# Fitting an antibody to the helices and loops of eS17

One lysine stood out on the target, small ribosomal subunit protein eS17. In the starting model, an antibody Fv held this helical residue in three ways at once: by a salt bridge, by a backbone hydrogen bond and between hydrophobic side chains. Every effect on binding described here was calculated from a predicted structure, and neither the structures nor the effects were measured.

Target sequence: MGNIRQTNIKNISERLINNYQNVFSKDFEKNKHLVTKYSTIKSKVIRNRVAGYITRRMSLKTTITE

Starting Fv: VH: QVQLQQPGAELVKPGASVKLSCKASGYTFTSYSINWVKQRPGQGLEWIGNVYPFTGNTNYNEKFKNKATLTVDTSSSTAYMQLSSLTSDDSAFYYCVRDGLKGFAYWGQGTLVTVSA VL: EIVMTQAAPSVPVTPGESVSISCRSSKSLYEEYIARFMNWFLQRPGQSPQLLIYRVSNRFSGVPDRFSGSGSETAFTLRTSRVEAEDVGVYYCMQSFRIPPTFGSGTKLELK

The predicted pose of the binder on its target:
Amino acid sequence: MGNIRQTNIKNISERLINNYQNVFSKDFEKNKHLVTKYSTIKSKVIRNRVAGYITRRMSLKTTITE
Amino acid sequence: QVQLQQPGAELVKPGASVKLSCKASGYTFTSYSINWVKQRPGQGLEWIGNVYPFTGNTNYNEKFKNKATLTVDTSSSTAYMQLSSLTSDDSAFYYCVRDGLKGFAYWGQGTLVTVSA
Amino acid sequence: EIVMTQAAPSVPVTPGESVSISCRSSKSLYEEYIARFMNWFLQRPGQSPQLLIYRVSNRFSGVPDRFSGSGSETAFTLRTSRVEAEDVGVYYCMQSFRIPPTFGSGTKLELK
Repeated sequence: MGNIRQTNIKNISERLINNYQNVFSKDFEKNKHLVTKYSTIKSKVIRNRVAGYITRRMSLKTTITE
Repeated sequence: QVQLQQPGAELVKPGASVKLSCKASGYTFTSYSINWVKQRPGQGLEWIGNVYPFTGNTNYNEKFKNKATLTVDTSSSTAYMQLSSLTSDDSAFYYCVRDGLKGFAYWGQGTLVTVSA
Repeated sequence: EIVMTQAAPSVPVTPGESVSISCRSSKSLYEEYIARFMNWFLQRPGQSPQLLIYRVSNRFSGVPDRFSGSGSETAFTLRTSRVEAEDVGVYYCMQSFRIPPTFGSGTKLELK
């Protein structure tokens, strides 16, 4: 398990979303838990950044085009 | 302690529908998906689908998308599966399962559905 | 959809023997940063399945340490040393690495 940089946060988050798209929500605390379950990330800081990215991404999905 | 309570048996007629319940306790119901698994007597396991109680989102095994409907009632911490247009092929045990951090660790005891004229 | 194959439908055993049960996936269960949910269950007669191993090699709480799991990207093994009478039943592998989750057909461990 290697170190994860800022650009890797986006890449990891998109991998999780693509693999588990119907799983994540607009709730950061729920997404944090799901990132822990579905990833190999060990760092709490990086896990939280990934969950934050996913949360913002899910919030964007509910705007306008529906 | 995590528990999933299911009724033991349902006897139903061909062509009818049945709604199976799965009452969860011992954890925050909205934190984990409820999954449903079919097992005909003496046979293997088939995943039917799941529901995420926080959002109501579902995923279905394509084989069951026209047979099963999955819902939740978060106020009672209960998941439901409705099986429609019952035939003898639907006679089986049906389990509910919580998919938590360690996967499918907590199973209900199963409901035996018997479809008989 | 990922097919999980358990080639042996049954394995006869004598108490005290060591046994291996195999499972193969039709697609890789590896992707960097993604948890590798390939799991093993034991179903004893008249009971619900019980989780033995999650994420390839982790024993679930309360599972005897004579059970171990290992695997590559597509080939997985459950091992149990010193088989006991309580180990009799059907063993299922299952992947929940991708949606939809899928089970193997089962391998029955039976006393000889």

Residues are numbered sequentially along each chain, without an antibody numbering scheme. Antibody residues carry the label VH or VL, and unlabelled residues belong to the target.

The lysine was K37, and its partners were VH D99, VH G100, VH L101 and VL F37. Around it, CDR-H1 and CDR-H2 covered target residues from N22 to H33, CDR-L1 reached the I12 helix and the stretch from Y38 to T40, and CDR-L3 met N19 and Y20. Each variant was built on and compared with the baseline, meaning the best design up to that point.

## Around K37 and the light-chain loops

The first variant combined VH D99Q with VL S96V and was predicted to bind far worse. VH D99 had formed the salt bridge with K37, while VL S96 had only grazed Y20. Glutamine can form hydrogen bonds but has no negative charge to offer a lysine, so loss of the ion pair is a plausible cause. However, the variant could not be placed reliably on the target, and the valine may have contributed.

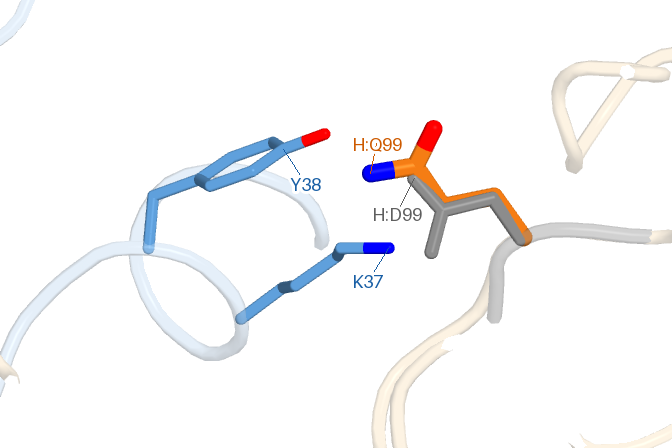
VH D99Q is overlaid on the earlier pose near K37 and Y38, with the old side chain gray, the new one orange and target residues blue. Throughout, dashed lines are the polar contacts of just the one model drawn; some don't hold up in repeat predictions, and the text doesn't count them.

With VL Y33W and VL S96E, predicted affinity decreased sharply. VL Y33 had rested against I12 and paired its backbone with that of T40. No dependable binding geometry emerged, so the new contacts are unknown. A larger ring or an unpaired charge near Y20 could each have been difficult to accommodate.

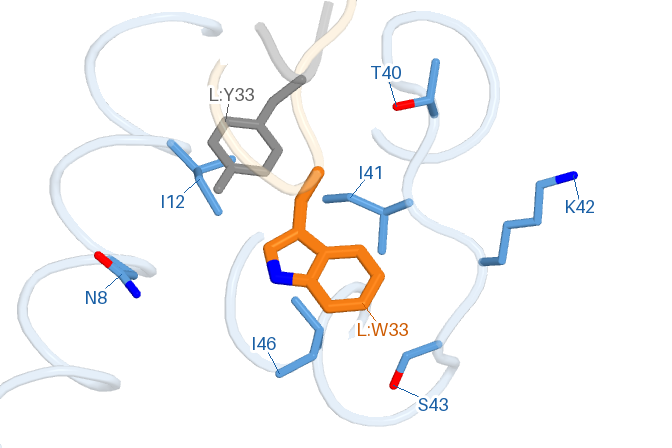
VL Y33W is shown among target residues including N8, I12, T40 and I41.

VL F37L, made alone, increased predicted affinity. The phenylalanine had lain against K37, whereas the leucine contacted Y38. VH L101 also gained a contact with T36, although the VL F97 backbone lost its hydrogen bond to N19. Replacing a flat ring with a smaller, branched side chain may have let the antibody settle more comfortably around this helix end. The variant became the baseline.

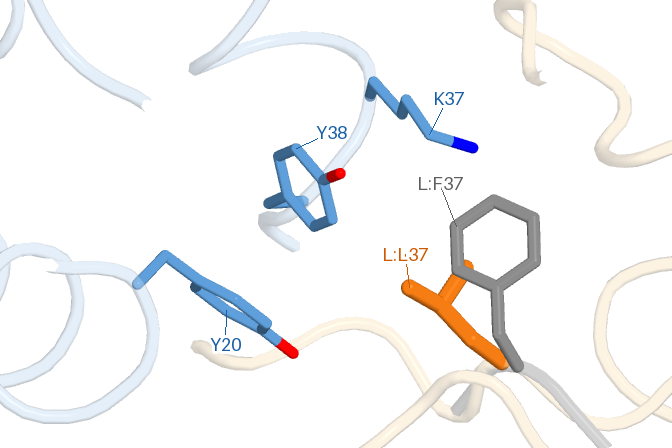
VL F37L is shown with target Y20, K37 and Y38.

Pairing VH T30N with VH G100N brought a large decrease in predicted affinity. VH T30 had only brushed K30 in this baseline, but the VH G100 backbone had hydrogen-bonded to K37. Neither asparagine kept a consistent target contact. VH Y52 also lost a hydrogen bond to Y38, and VH F54 came away from S25 and D27. Glycine permits backbone shapes that other residues resist, so CDR-H3 may have been distorted, though the two mutations were not separated.

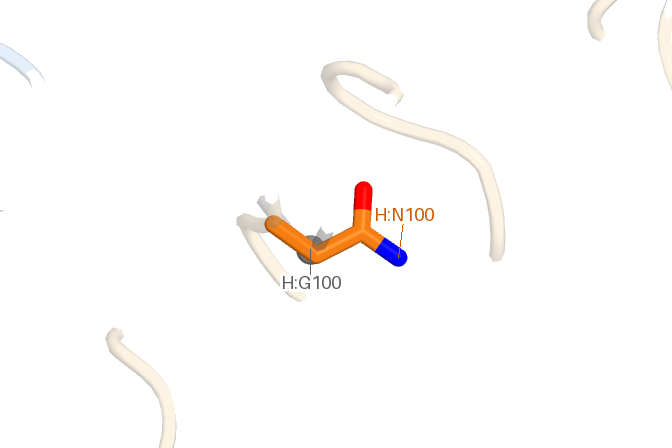
VH G100N is shown with the earlier antibody overlaid on the new pose and no target residue near enough to draw.

A variant carrying VL Y33I and VL R98Y was predicted to bind much worse. In the baseline, VL Y33 had hydrogen-bonded to N8 as well as engaging I12 and T40, and VL R98 had hydrogen-bonded to N19. The new complex was too uncertain to interpret. Isoleucine branches close to the backbone and tyrosine lacks arginine's flexibility and charge, so either change might have mattered.

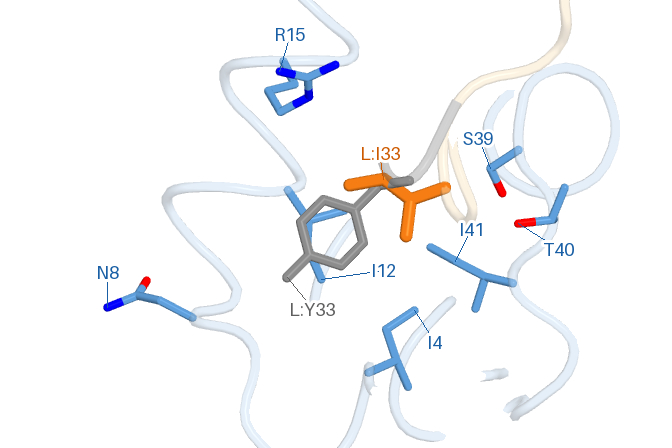
VL Y33I is shown among target residues including N8, I12, R15 and T40.

## From the D27 loop to the end of the K37 helix

Predicted affinity fell steeply when VH F54Y was combined with the reversion VL L37F. The new tyrosine hydrogen-bonded to D27 and stayed against D27 and K30, but lost the phenylalanine's contact with S25. The restored VL F37 faced K37 instead of Y38. Meanwhile, VH L101 left T36, and VL R55 lost its hydrogen bonds to the backbone of T36 and K37. Undoing a favorable mutation probably explains part of the decline, which the added hydrogen bond did not offset.

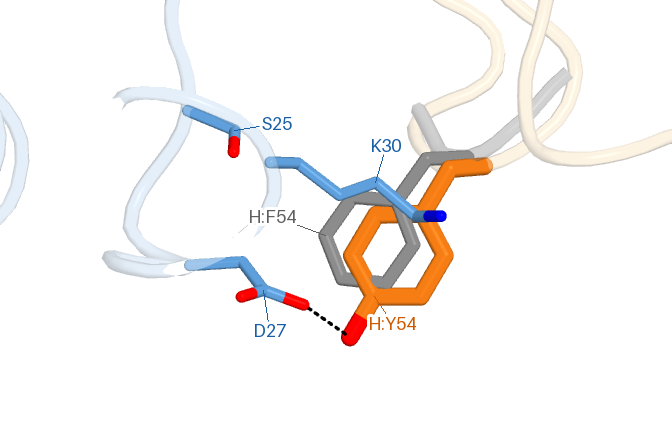
VH F54Y is shown beside target S25, D27 and K30.

VH S31L together with the same VL L37F reversion was predicted to bind worse. The leucine made a firmer contact with H33 than the serine had, but VH Y32 and VH L101 both lost theirs with that histidine. VL F37 again contacted K37 in place of Y38, and VH L101 again left T36. The reversion alone could account for the result, so it said little about VH L31.

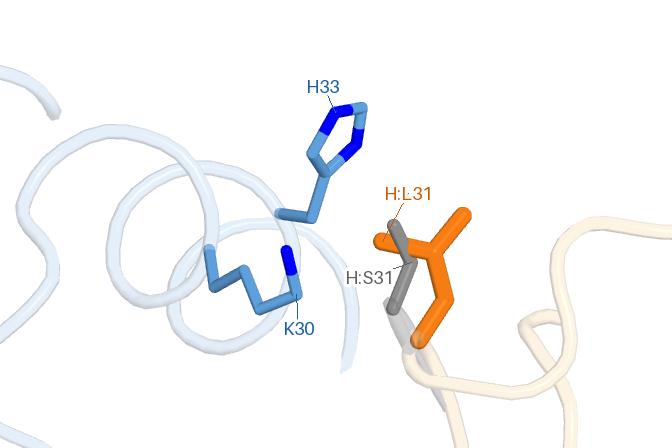
VH S31L is shown beside target K30 and H33.

The mutations VL R55F and VL S96G greatly decreased predicted affinity. The arginine had hydrogen-bonded to the backbone of T36 and K37, while the phenylalanine simply leaned on K37. The glycine, like the serine before it, hardly reached Y20. Backbone carbonyls at a helix end often lack partners within the helix, and arginine can satisfy them where phenylalanine cannot. That is a reasonable explanation, although added flexibility in CDR-L3 could also have been costly.

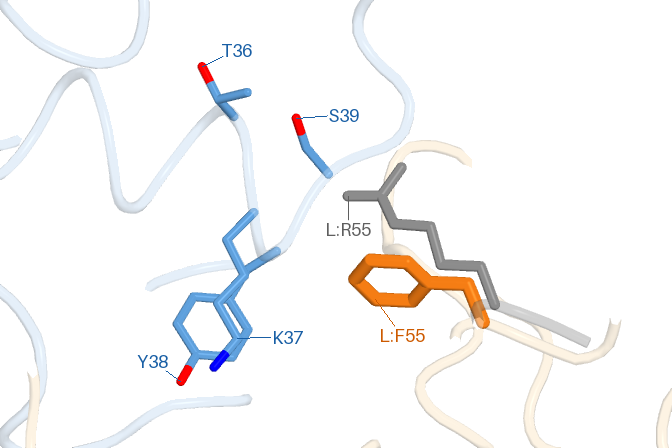
VL R55F is shown with target T36, K37, Y38 and S39.

## The N22 loop and neighboring contacts

On its own, VH N57G was predicted to bind worse. The asparagine had made only a glancing contact with N22, and the glycine made no lasting contact at all. The hydrogen bond from VH Y52 to Y38 also disappeared. This suggests that a residue with little direct contact can still help to position the rest of its loop.

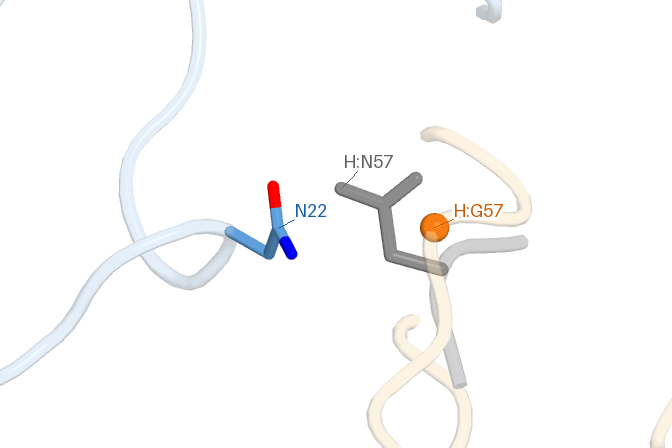
VH N57G is shown near target N22.

Combining VH Y52T with VL Y33L left predicted affinity about the same. The threonine gave up the tyrosine's contacts with V23 and Y38 but hydrogen-bonded to the N22 backbone. The leucine lost the bond to N8 and one bond to T40, while preserving the I12 contact and the backbone pairing with T40. The new and retained contacts may have made up for the losses. The baseline was kept.

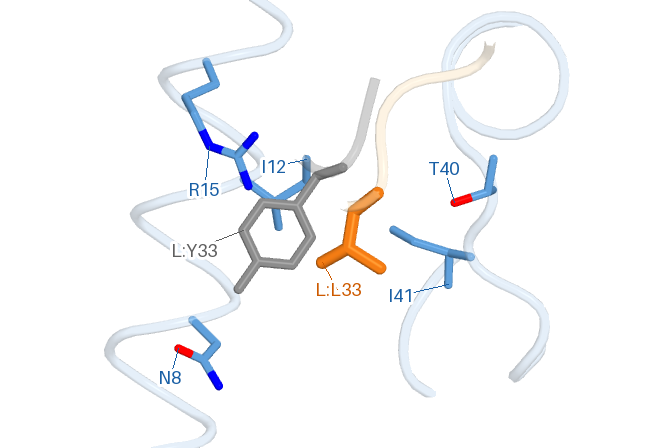
VL Y33L is shown with target N8, I12, R15, T40 and I41.

The single mutation VH S31Y decreased predicted affinity. Its ring lay against K30 and H33, both of which the serine had scarcely reached. In exchange, VH L101 lost H33, VH Y52 lost its bond to Y38, and VL R55 lost its bond to the T36 backbone. The bulky ring seems to have won its local contacts by shifting the fit elsewhere.

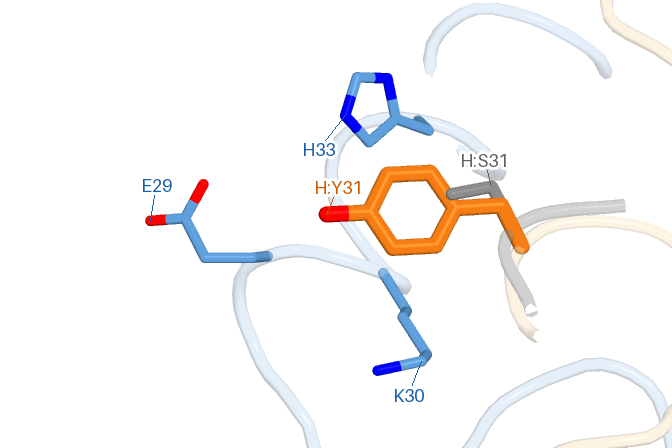
VH S31Y is shown with target E29, K30 and H33.

With VH S31T and VH N59F, the antibody was predicted to bind worse. The threonine gained contact with H33, and the phenylalanine rested on N22 where the asparagine had hydrogen-bonded to it. The bond between VH Y52 and Y38 was again absent. An amide such as that of N22 may prefer a polar partner, but the cost cannot be assigned to either mutation alone.

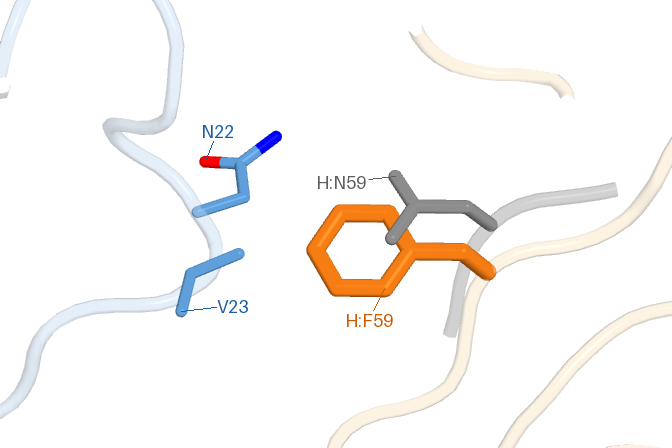
VH N59F is shown beside target N22 and V23.

## CDR-H1 at K30 and H33, and VL along the I12 helix

Predicted affinity was essentially unchanged by VH T30S plus VL Y33F. The serine hydrogen-bonded to K30, while VH L101 lost contact with H33. Like leucine before it, phenylalanine at VL 33 kept the I12 contact and the backbone pairing with T40 but made no bond to N8. The tyrosine hydroxyl therefore appeared dispensable, at least in this combination. Neither mutation was carried forward.

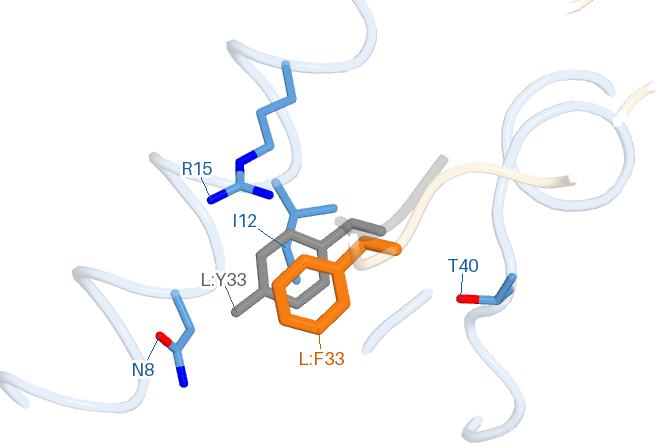
VL Y33F is shown with target N8, I12, R15 and T40.

A variant carrying VH Y32D and VL Y33K was predicted to bind better. The aspartate replaced a ring contact on H33 with a hydrogen bond, a natural pairing because a carboxylate readily accepts one from histidine. The lysine lost the bond to N8 but kept the backbone pairing with T40 and still lay against I12, presumably through its hydrocarbon stem. The contacts point toward the aspartate as the source of the gain, though it was never tested alone. Both mutations entered the baseline.

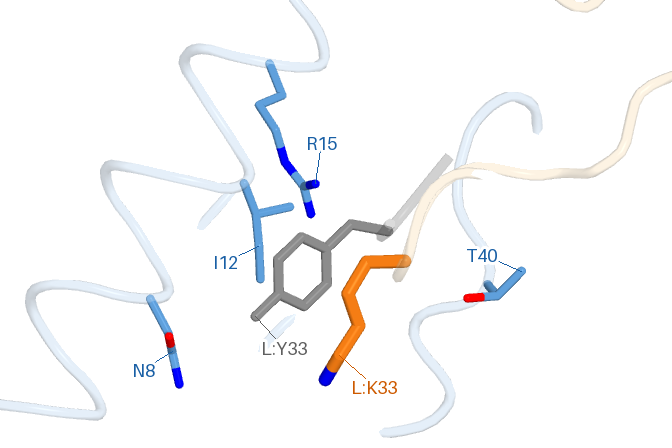
VL Y33K is shown with target N8, I12, R15 and T40.

Introducing VH S31E and VL S96W decreased predicted affinity. In this baseline VH S31 had hydrogen-bonded to K30, but the glutamate formed no salt bridge with that lysine and only skimmed H33. The tryptophan contacted Y20 and Y38 and added a backbone hydrogen bond to Y20. Elsewhere, VH T30 lost its bond to K30, and VH F54 and VH T55 both left S25. The heavy-chain losses apparently outweighed the light-chain gains, whichever mutation caused them.

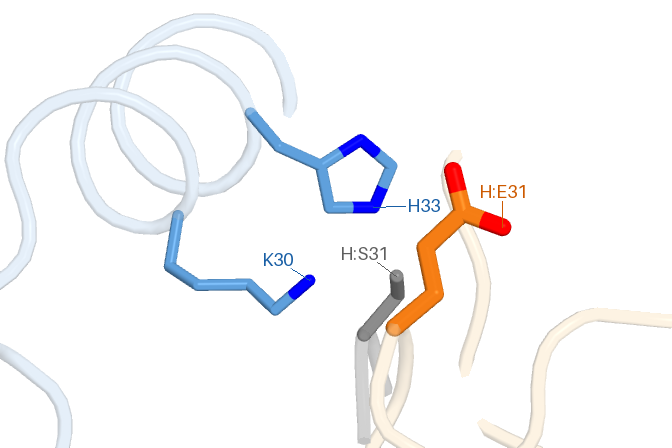
VH S31E is shown beside target K30 and H33.

When the reversion VL K33Y was combined with VL I34L, predicted affinity increased. The tyrosine recovered its hydrogen bond to N8 and its additional bond to T40. At VL 34, isoleucine had contacted L16 and Y20, whereas leucine contacted L16 and N19. N19 also gained a backbone hydrogen bond from VL F97 and packing from VL R98, while losing a bond with VL E31. Leucine's more distant branch point may have suited the helix surface, but the restored tyrosine could share the credit. This variant became the baseline.

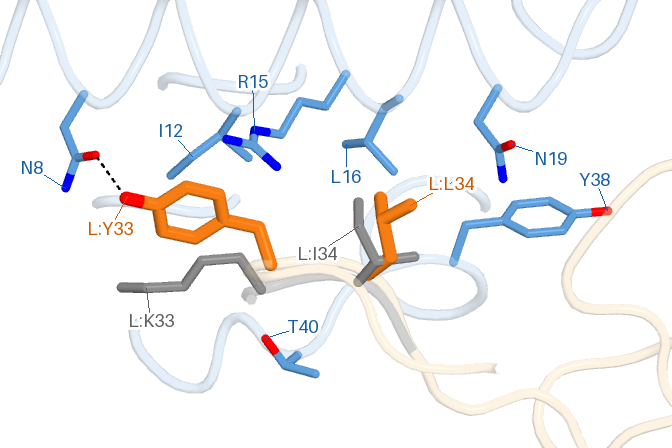
VL I34L and VL K33Y are shown among target residues including N8, I12, L16, N19 and T40.

VH S31L, this time alone, made no appreciable difference to predicted affinity. The serine had hydrogen-bonded to K30 and, through its backbone, to H33. The leucine lay against both residues instead, and VH T30 lost its bond to K30. Nonpolar contact seems to have replaced polar contact at about equal value, and the serine was retained.

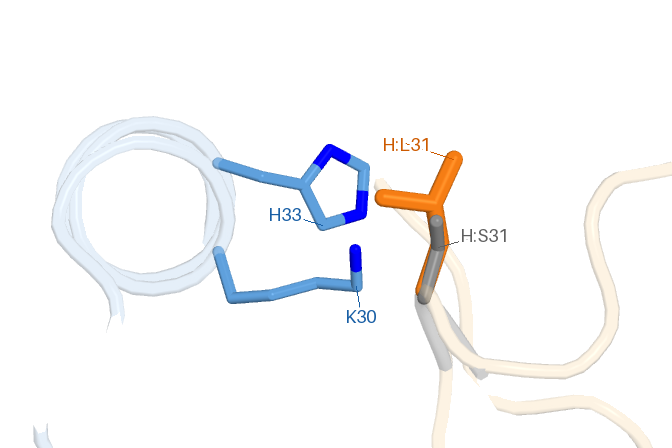
VH S31L is shown with target K30 and H33.

## The interface as a whole

The best design carried VH Y32D, VL I34L and VL F37L, with the original tyrosine back at VL 33. It was predicted to bind far better than the starting Fv, and its interface was modelled with confidence.

Final Fv: VH: QVQLQQPGAELVKPGASVKLSCKASGYTFTSDSINWVKQRPGQGLEWIGNVYPFTGNTNYNEKFKNKATLTVDTSSSTAYMQLSSLTSDDSAFYYCVRDGLKGFAYWGQGTLVTVSA VL: EIVMTQAAPSVPVTPGESVSISCRSSKSLYEEYLARLMNWFLQRPGQSPQLLIYRVSNRFSGVPDRFSGSGSETAFTLRTSRVEAEDVGVYYCMQSFRIPPTFGSGTKLELK

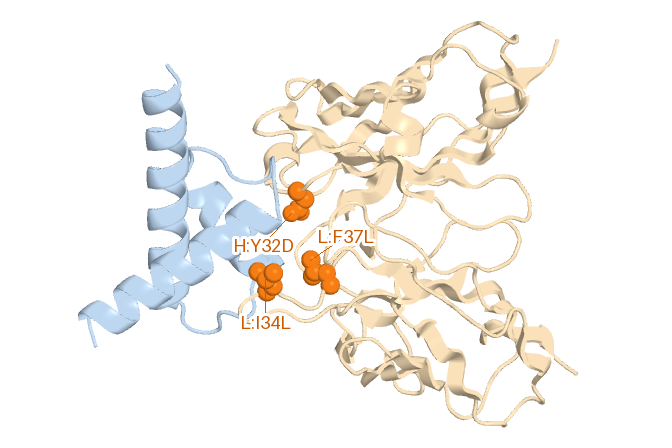
The whole final complex is shown with the target pale blue, the antibody pale orange and the side chains that differ from the start as orange spheres.

At the center of this site, the predictions favor surrounding K37 and its helix end with complementary groups. These are a carboxylate at VH 99, glycine at VH 100, leucine at VH 101 and an arginine at VL 55 that bonds to the target backbone. Support for them comes from modelled contacts or paired mutations. The preference for leucine over phenylalanine at VL 37, beside Y38, rests on a single mutation and is firmer.

Along the I12 helix, the predictions favor a CDR-L1 that pairs its backbone with Y38 and T40 and presents nonpolar surface to I12 and L16. Tyrosine at VL 33 with leucine at VL 34 did best. Leucine, phenylalanine and lysine were also accommodated at VL 33, while tryptophan and isoleucine appeared only in pairs that fared very poorly. On the heavy-chain side, the favored pattern is aspartate at VH 32 facing H33, small hydroxyl side chains near K30, phenylalanine at VH 54 against S25 and D27, and asparagines at VH 57 and VH 59 beside N22.

The predictions argue against tyrosine at VH 31 and glycine at VH 57. They also suggest caution in removing the charges of VH D99, VL R55 or VL R98, and in replacing VL S96, since every such variant lost predicted affinity, although each carried a second mutation. Larger side chains that add a local contact while displacing established ones were generally not rewarded.